The target was an aminoglycoside phosphotransferase domain-containing protein from bacteria.

Target sequence: MDRADREIAMLETLAAKGLPTVAVVGKTTVHGQPAIIFERCSGSSADIVRNRSVIDDRLLNEASVASLSRIRAVMLETPIAVGRLNLLIRPDGAVVLSDPEGVWEGRPPPQDQVALIDLLLAAAQAKLGRS

Starting minibinder sequence: MVEEIELELIREGEVTLLAFDYKGKPLVLPLTEYDNYFATATFDEDGNLIIDIEDKDGNPLARVKAINYKPPQ

The two are predicted to dock like this:
């Protein structure tokens, strides 16, 4: 099982728990190196969060609220943790997990992962006038 | 069996030829803003090659992640 297969398997594990995950379009190689083709998202949490503040809310909407709420609930209730919480935002505003760097079933998410989810959720709610 | 796709770069920096299967089609994409598709290539901090593809209207289309990519010699 190559590293692309391992990443795909981790995303499948997360999806099986009910987490929204970036869609895998296919698997390929680039100059003999394993490669994954993903859906292209409009942005990431890394693009819009700086110094623990949301600096750009243009991508956030009602779909973000729904998906972030689901991510929070599933991660806490399962429980399940990822090695790195990488969140992408689809063109429709839905938030999905990507590039998890590890999956630990039966472990609660670290506080910094929950804090990131809560930060984005609060920003999305504020944008929608729901402070 | 996984089909291999060669990445070719034209040295002028303006055009990158990318060939891979996308939704069952072989795709050869020049890295320009004026063709039917536009693609950009970057390296992330983990050494993966990230190729982001847009359609002619600027809509996001696909991302290719080549894991721990090493350029050919």
């Amino acid at each position: 099982m190559d590293r692309a297969d391992r990443e795909i398997a981790m995303l499948e594990t997360l999806a099986a728990k009910g987490l929204p995950t970036v869609a895998v379009v296919g698997k390929t190689t680039v100059h003999g190196q394993p490669a994954i083709i993903f859906e292209r998202c409009s942005g990431s949490s890394a693009d819009i969060v700086r110094n623990r503040s949301v600096i750009d809310d243009r991508l956030l909407n009602e779909a973000s609220v729904a998906s972030l709420s689901r991510i929070r609930a599933v991660m806490l209730e399962t429980p399940i943790a990822v090695g790195r919480l990488n969140l992408l935002i689809r063109p429709d505003g839905a938030v999905v997990l990507s590039d998890p760097e590890g999956v630990w079933e039966g472990r609660p998410p670290p506080q910094d992962q929950v804090a990131l989810i809560d930060l984005l959720l609060a920003a999305a709610q504020a944008k929608l006038g729901r402070s | 069996m996984v089909e291999e796709i060669e990445l070719e770069l034209i040295r002028e920096g303006e055009v990158t030829l990318l060939a891979f299967d996308y939704k069952g089609k072989p795709l050869v994409l020049p890295l320009t803003e004026y063709d039917n598709y536009f693609a950009t290539a970057t390296f992330d901090e983990d050494g993966n090659l990230i190729i982001d593809i847009e359609d002619k209207d600027g809509n996001p289309l696909a991302r290719v992640k080549a894991i721990n990519y090493k350029p050919p010699q």

All structures and mutation effects described here were computed rather than measured.

Owing to a mutation of I to V at binder position 53, the complex was predicted to stay about as stable as before. In the fifth strand, I53 had made a backbone hydrogen bond to target R40, whereas V53 only grazed that residue. The smaller side chain offered no evident advantage, and the starting design remained the template, the best design so far on which each variant was built.

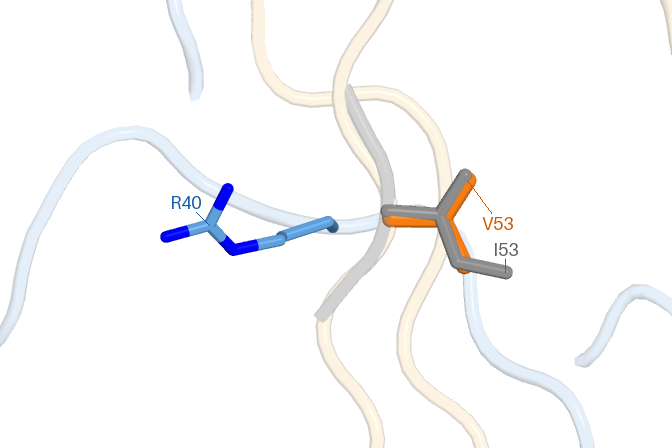
I to V at position 53 beside target R40, with the old side chain in gray, the new one in orange and target residues in blue. Each close-up shows one of several predicted models, with close polar atoms joined by dashes; only those that persist from model to model count as bonds in the text.

The interaction made by the variant with A to L at position 62 gained predicted strength over the template. In the sixth strand, alanine had only brushed target residues I37 to R40, but leucine packed against I37. Nearby, binder L61 gained a backbone hydrogen bond with target R40, while binder P60 and R63 gained packing on target C41 and R40, respectively. The larger hydrophobic side chain probably seated this strand more firmly. This variant became the template.

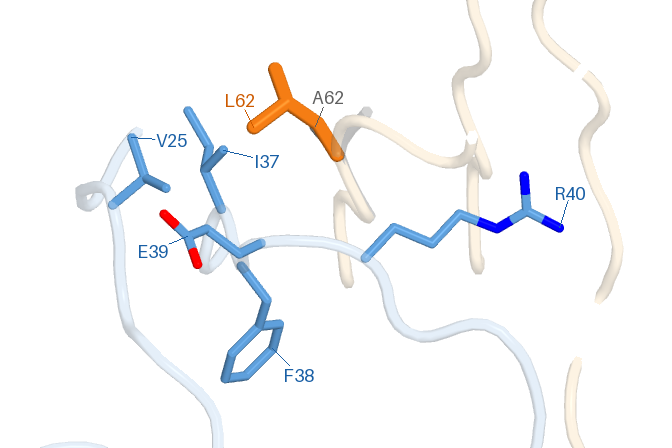
A to L at position 62, with target V25, I37, F38, E39 and R40.

The predicted effect on binding of L to F at position 29, together with K to D at position 65, was strongly detrimental. The complex could no longer be modelled with confidence. Binder L29, in the third strand, had had no steady target contact. K65, in the sixth, had formed salt bridges with target E7 and D99, packed on F38 and hydrogen bonded backbone to backbone with I36. Aspartate would bring a negative charge toward those two acids, although this pair of mutations could not establish the cause. Neither was kept.

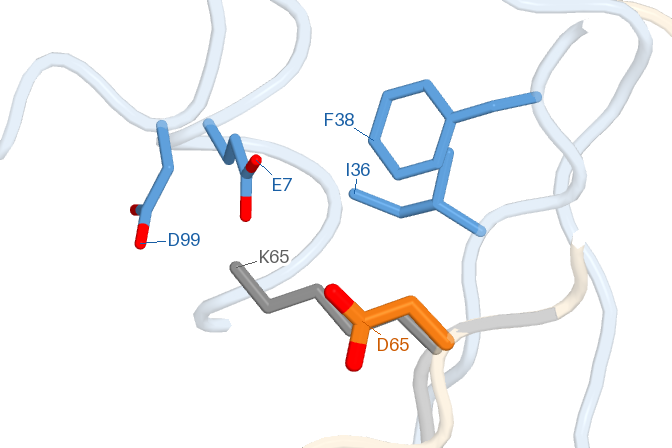
K to D at position 65, with target E7, I36, F38 and D99.

What L to N at position 27, R to Y at position 63 and Y to F at position 69 produced was much weaker predicted binding, with no reliable placement of the binder. Binder L27 had made no lasting contact with the target, but a polar residue in its strand might have disturbed the fold. R63 had paired its backbone with target F38 and packed on F38 and R40. Y69, in a loop, had rested on target V30, H31 and Q33 and hydrogen bonded to H31, and phenylalanine lacks its hydroxyl. The three effects could not be separated, and the template was unchanged.

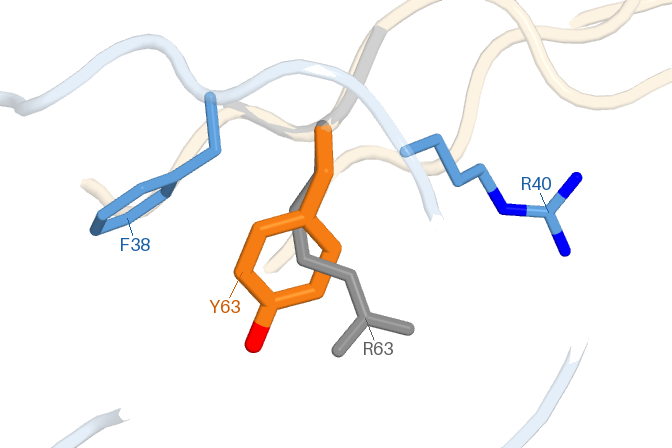
R to Y at position 63, with target F38 and R40.

Given L to Y at position 62, K to Y at position 65 and Y to L at position 69, the binder was expected to bind far worse. Its position on the target became uncertain, so the new contacts were unknown. The mutations replaced the leucine on target I37, the lysine bridging E7 and D99, and the tyrosine against H31. Crowding by two new rings or loss of the old contacts might have been responsible, and all three mutations were dropped.

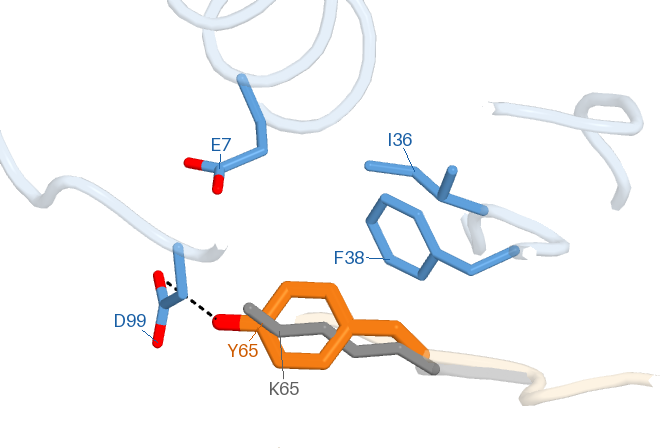
K to Y at position 65, with target E7, I36, F38 and D99.

Due to D to M at position 52, the predicted interaction was undermined, and no dependable bound arrangement emerged. In the fifth strand, D52 had packed against target R40 and formed a salt bridge with it. Methionine can pack but carries no charge, which suggested that the charge pairing mattered here. The template kept its aspartate.

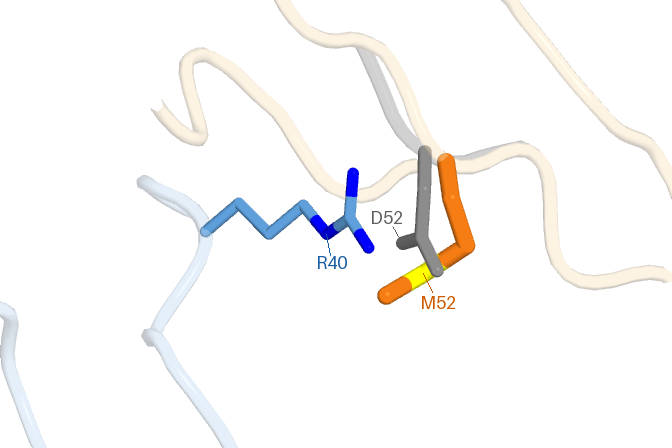
D to M at position 52, with target R40.

Owing to K to E at position 65, A to L at position 66 and Y to D at position 69, the modelled complex weakened, and its geometry was left in doubt. Glutamate reversed the charge facing target E7 and D99. Leucine needed more room where A66 had packed on target V30, and aspartate removed the ring that had lain on V30, H31 and Q33. Any of these could have contributed, and none was carried forward.

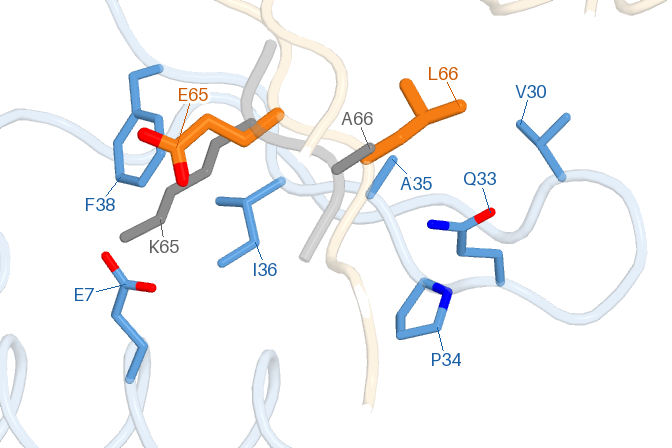
K to E at position 65 and A to L at position 66, with target E7, V30, Q33 to I36 and F38.

The interaction made by the variant with only K to D at position 65 lost much of its predicted strength against the template. Again the binder could not be placed reliably, so this mutation was damaging enough without the earlier change at position 29. Aspartate probably turned attraction to target E7 and D99 into repulsion, and it is also poorly suited to a β-strand. The variant was set aside.

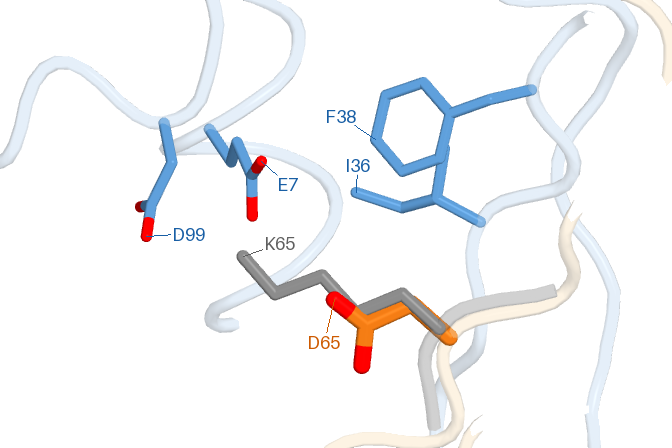
K to D at position 65 as a single mutation, with target E7, I36, F38 and D99.

The predicted effect on binding of E to P at position 6, K to V at position 65 and I to F at position 67 was favorable. In the loop following the sixth strand, I67 had packed on target R3 and A4. F67 kept these contacts and the backbone hydrogen bond with P34, and extended its packing to E7, P34 and I36. V65 gave up both salt bridges but retained the backbone bond with target I36 and the packing on F38. P6 barely reached target T28, where glutamate had made no steady contact.

Elsewhere, binder R63 lost its packing on target F38, and Y69 its packing on Q33. The broader reach of F67 was a plausible source of the gain, although no mutation was isolated. In this combination, position 65 evidently did not need a positive charge, and a neutral residue that favors strands served. This variant became the template.

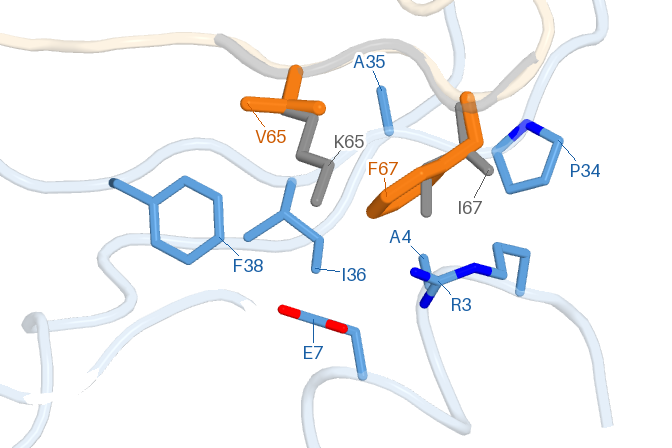
I to F at position 67 and K to V at position 65, with target R3, A4, E7, P34 to I36 and F38.

What R to K at position 63 and F to I at position 67 produced was weaker predicted binding. K63 preserved the backbone bond with target F38 and the packing on R40. I67, however, no longer packed on target E7, P34 or I36. The contacts pointed to loss of the ring as the likelier cause, without proving it, and the template stood.

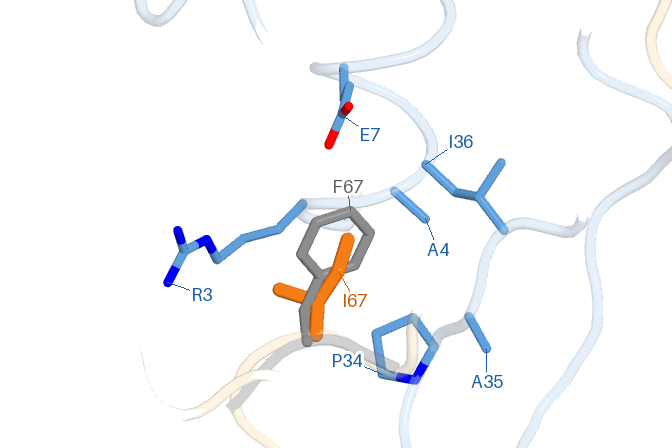
F to I at position 67, with target R3, A4, E7 and P34 to I36.

With R to W at position 63 and F to W at position 67, the binder was expected to bind about as well as before. W63 added packing on target F38 and L88. W67 covered much the same patch as phenylalanine, trading packing on P34 for A35. Binder F20 also reached target I37, and binder D46 was no longer close to the like charges of target D99 and E101. These apparent benefits brought no clear net gain, so neither tryptophan was adopted.

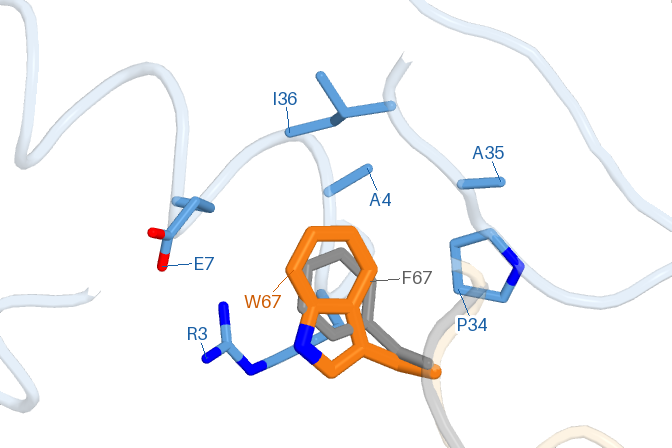
F to W at position 67, with target R3, A4, E7 and P34 to I36.

Due to F to P at binder position 38 and T to D at binder position 42, the predicted interaction was reinforced. Neither position, the first in a loop and the second in the fourth strand, touched the target steadily before or after. The contacts therefore did not explain the gain, though an effect on the binder's own conformation was possible. Both mutations entered the template.

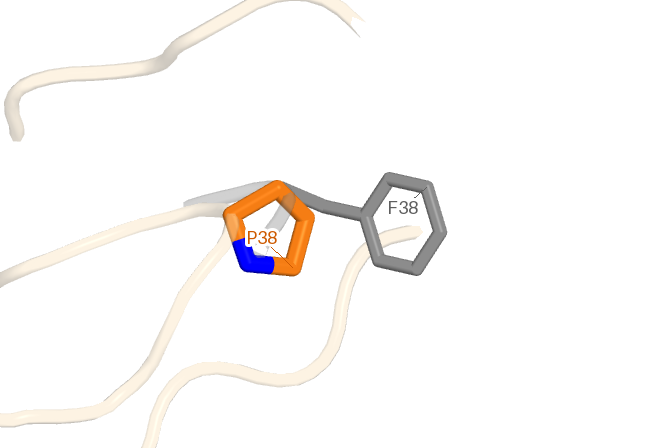
F to P at binder position 38, with no target residue near enough to be drawn.

Owing to E to Y at position 4, the modelled complex strengthened. In the binder's N-terminal loop, glutamate had only skimmed target K27 and T28. Tyrosine packed against both and hydrogen bonded to T29. A broad ring with a polar tip appeared to suit this stretch of target strand better than an acid did, despite the nearby lysine. The variant became the template.

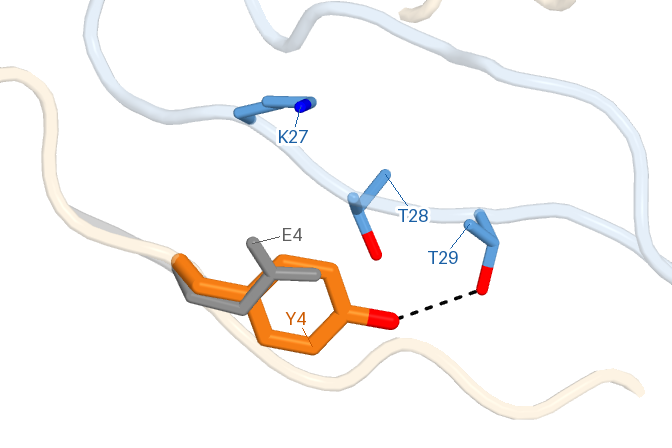
E to Y at position 4, with target K27, T28 and T29.

The interaction made by the variant with P to T at position 60 and F to T at position 67 fell far below the template in predicted strength. T60, in a loop, kept proline's packing on target R40 and added a hydrogen bond to it. Where F67 had covered target R3, A4, E7 and P34 to I36, T67 packed only on R3 and lost the backbone bond with P34. Binder I5 and F20 also lost their packing on target G26 and I37, while Y4 and K70 gained contacts with target T29 and Q33. A small polar residue at position 67 was the likelier cause, though it was not tested alone. Both mutations were discarded.

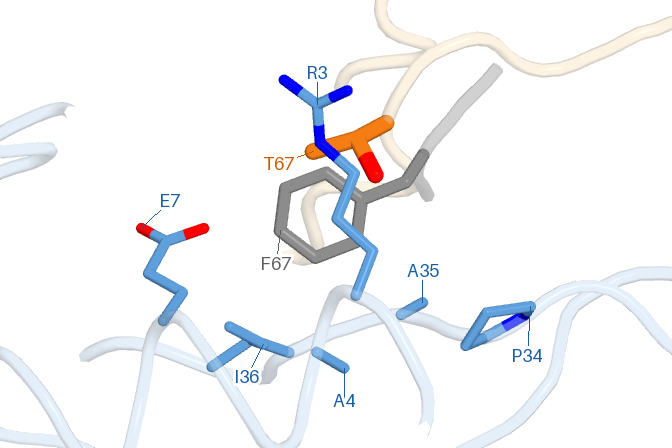
F to T at position 67, with target R3, A4, E7 and P34 to I36.

The predicted effect on binding of V to P at position 65 was severely detrimental, leaving no trustworthy model of the complex. V65 had packed on target F38 and paired its backbone with I36. Proline has no amide hydrogen to donate and distorts β-strands, so it probably disrupted the pairing between binder and target. Valine was retained.

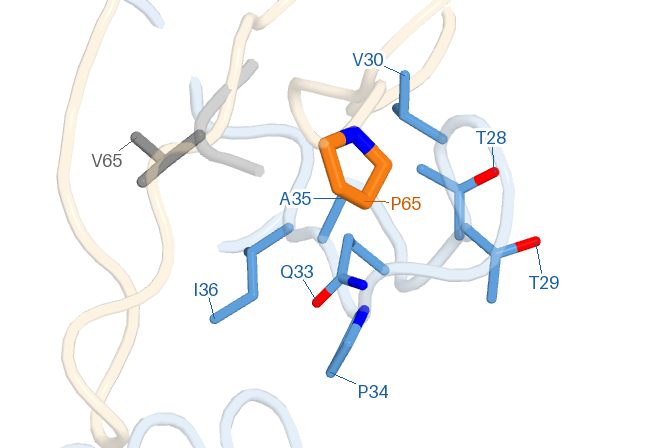
V to P at position 65, with the variant laid onto the template's pose beside target T28 to V30 and Q33 to I36.

What R to A at position 63 produced was essentially unaltered predicted binding. Alanine kept the backbone bond with target F38 and still packed on R40, while removing a positive charge near that arginine. This position seemed to contribute mainly through its backbone, which supported the suspicion that the earlier loss with K63 and I67 came from position 67. The template kept R63.

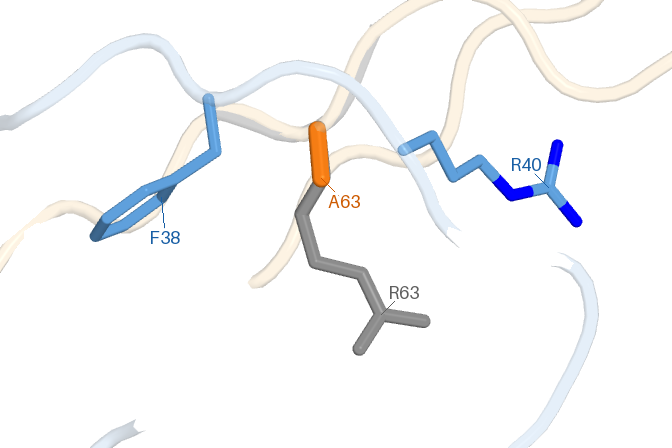
R to A at position 63, with target F38 and R40.

Given N to Q at position 68, the binder was expected to bind much as it had before. Both amides made only glancing contact with target Q33 from their loop, so the extra methylene apparently found nothing to engage. The mutation was not adopted.

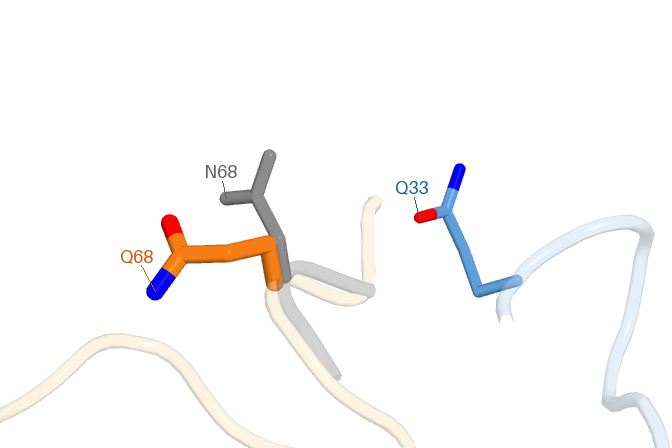
N to Q at position 68, with target Q33.

The best design was thus the template that acquired Y4, and it was predicted to bind far better than the starting design, with a confidently modelled interface. It carried E to Y at position 4, E to P at 6, F to P at 38, T to D at 42, A to L at 62, K to V at 65 and I to F at 67.

Final sequence: MVEYIPLELIREGEVTLLAFDYKGKPLVLPLTEYDNYPATADFDEDGNLIIDIEDKDGNPLLRVVAFNYKPPQ

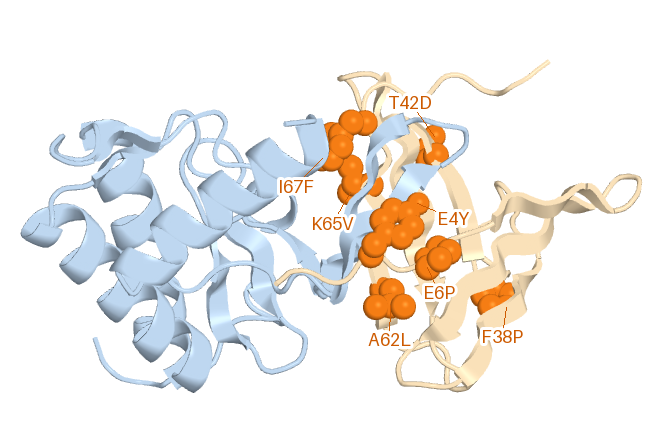
The whole final complex, with the target in pale blue, the binder in pale orange and side chains that differ from the start as orange spheres.

Overall, the predictions favored a binder that paired its backbone with the target, through binder positions 61, 63, 65 and 67 against target R40, F38, I36 and P34, and through positions 3 and 5 against K27. Around this framework they favored leucine at 62 on target I37, an acid at 52 opposite R40, and tyrosine at 4 along K27 to T29. An aromatic ring at 67, spanning the helix residues R3, A4 and E7 and the neighboring strand, and a neutral valine at 65 were also favored, although both were tested in combinations. Binder Y69 stayed against target V30 and H31, but its importance was never isolated. Positions 53, 63 and 68 tolerated the single mutations tried.

The predictions argued against aspartate or proline at 65, against removing the acid at 52 and, less directly, against smaller, nonaromatic residues at 67.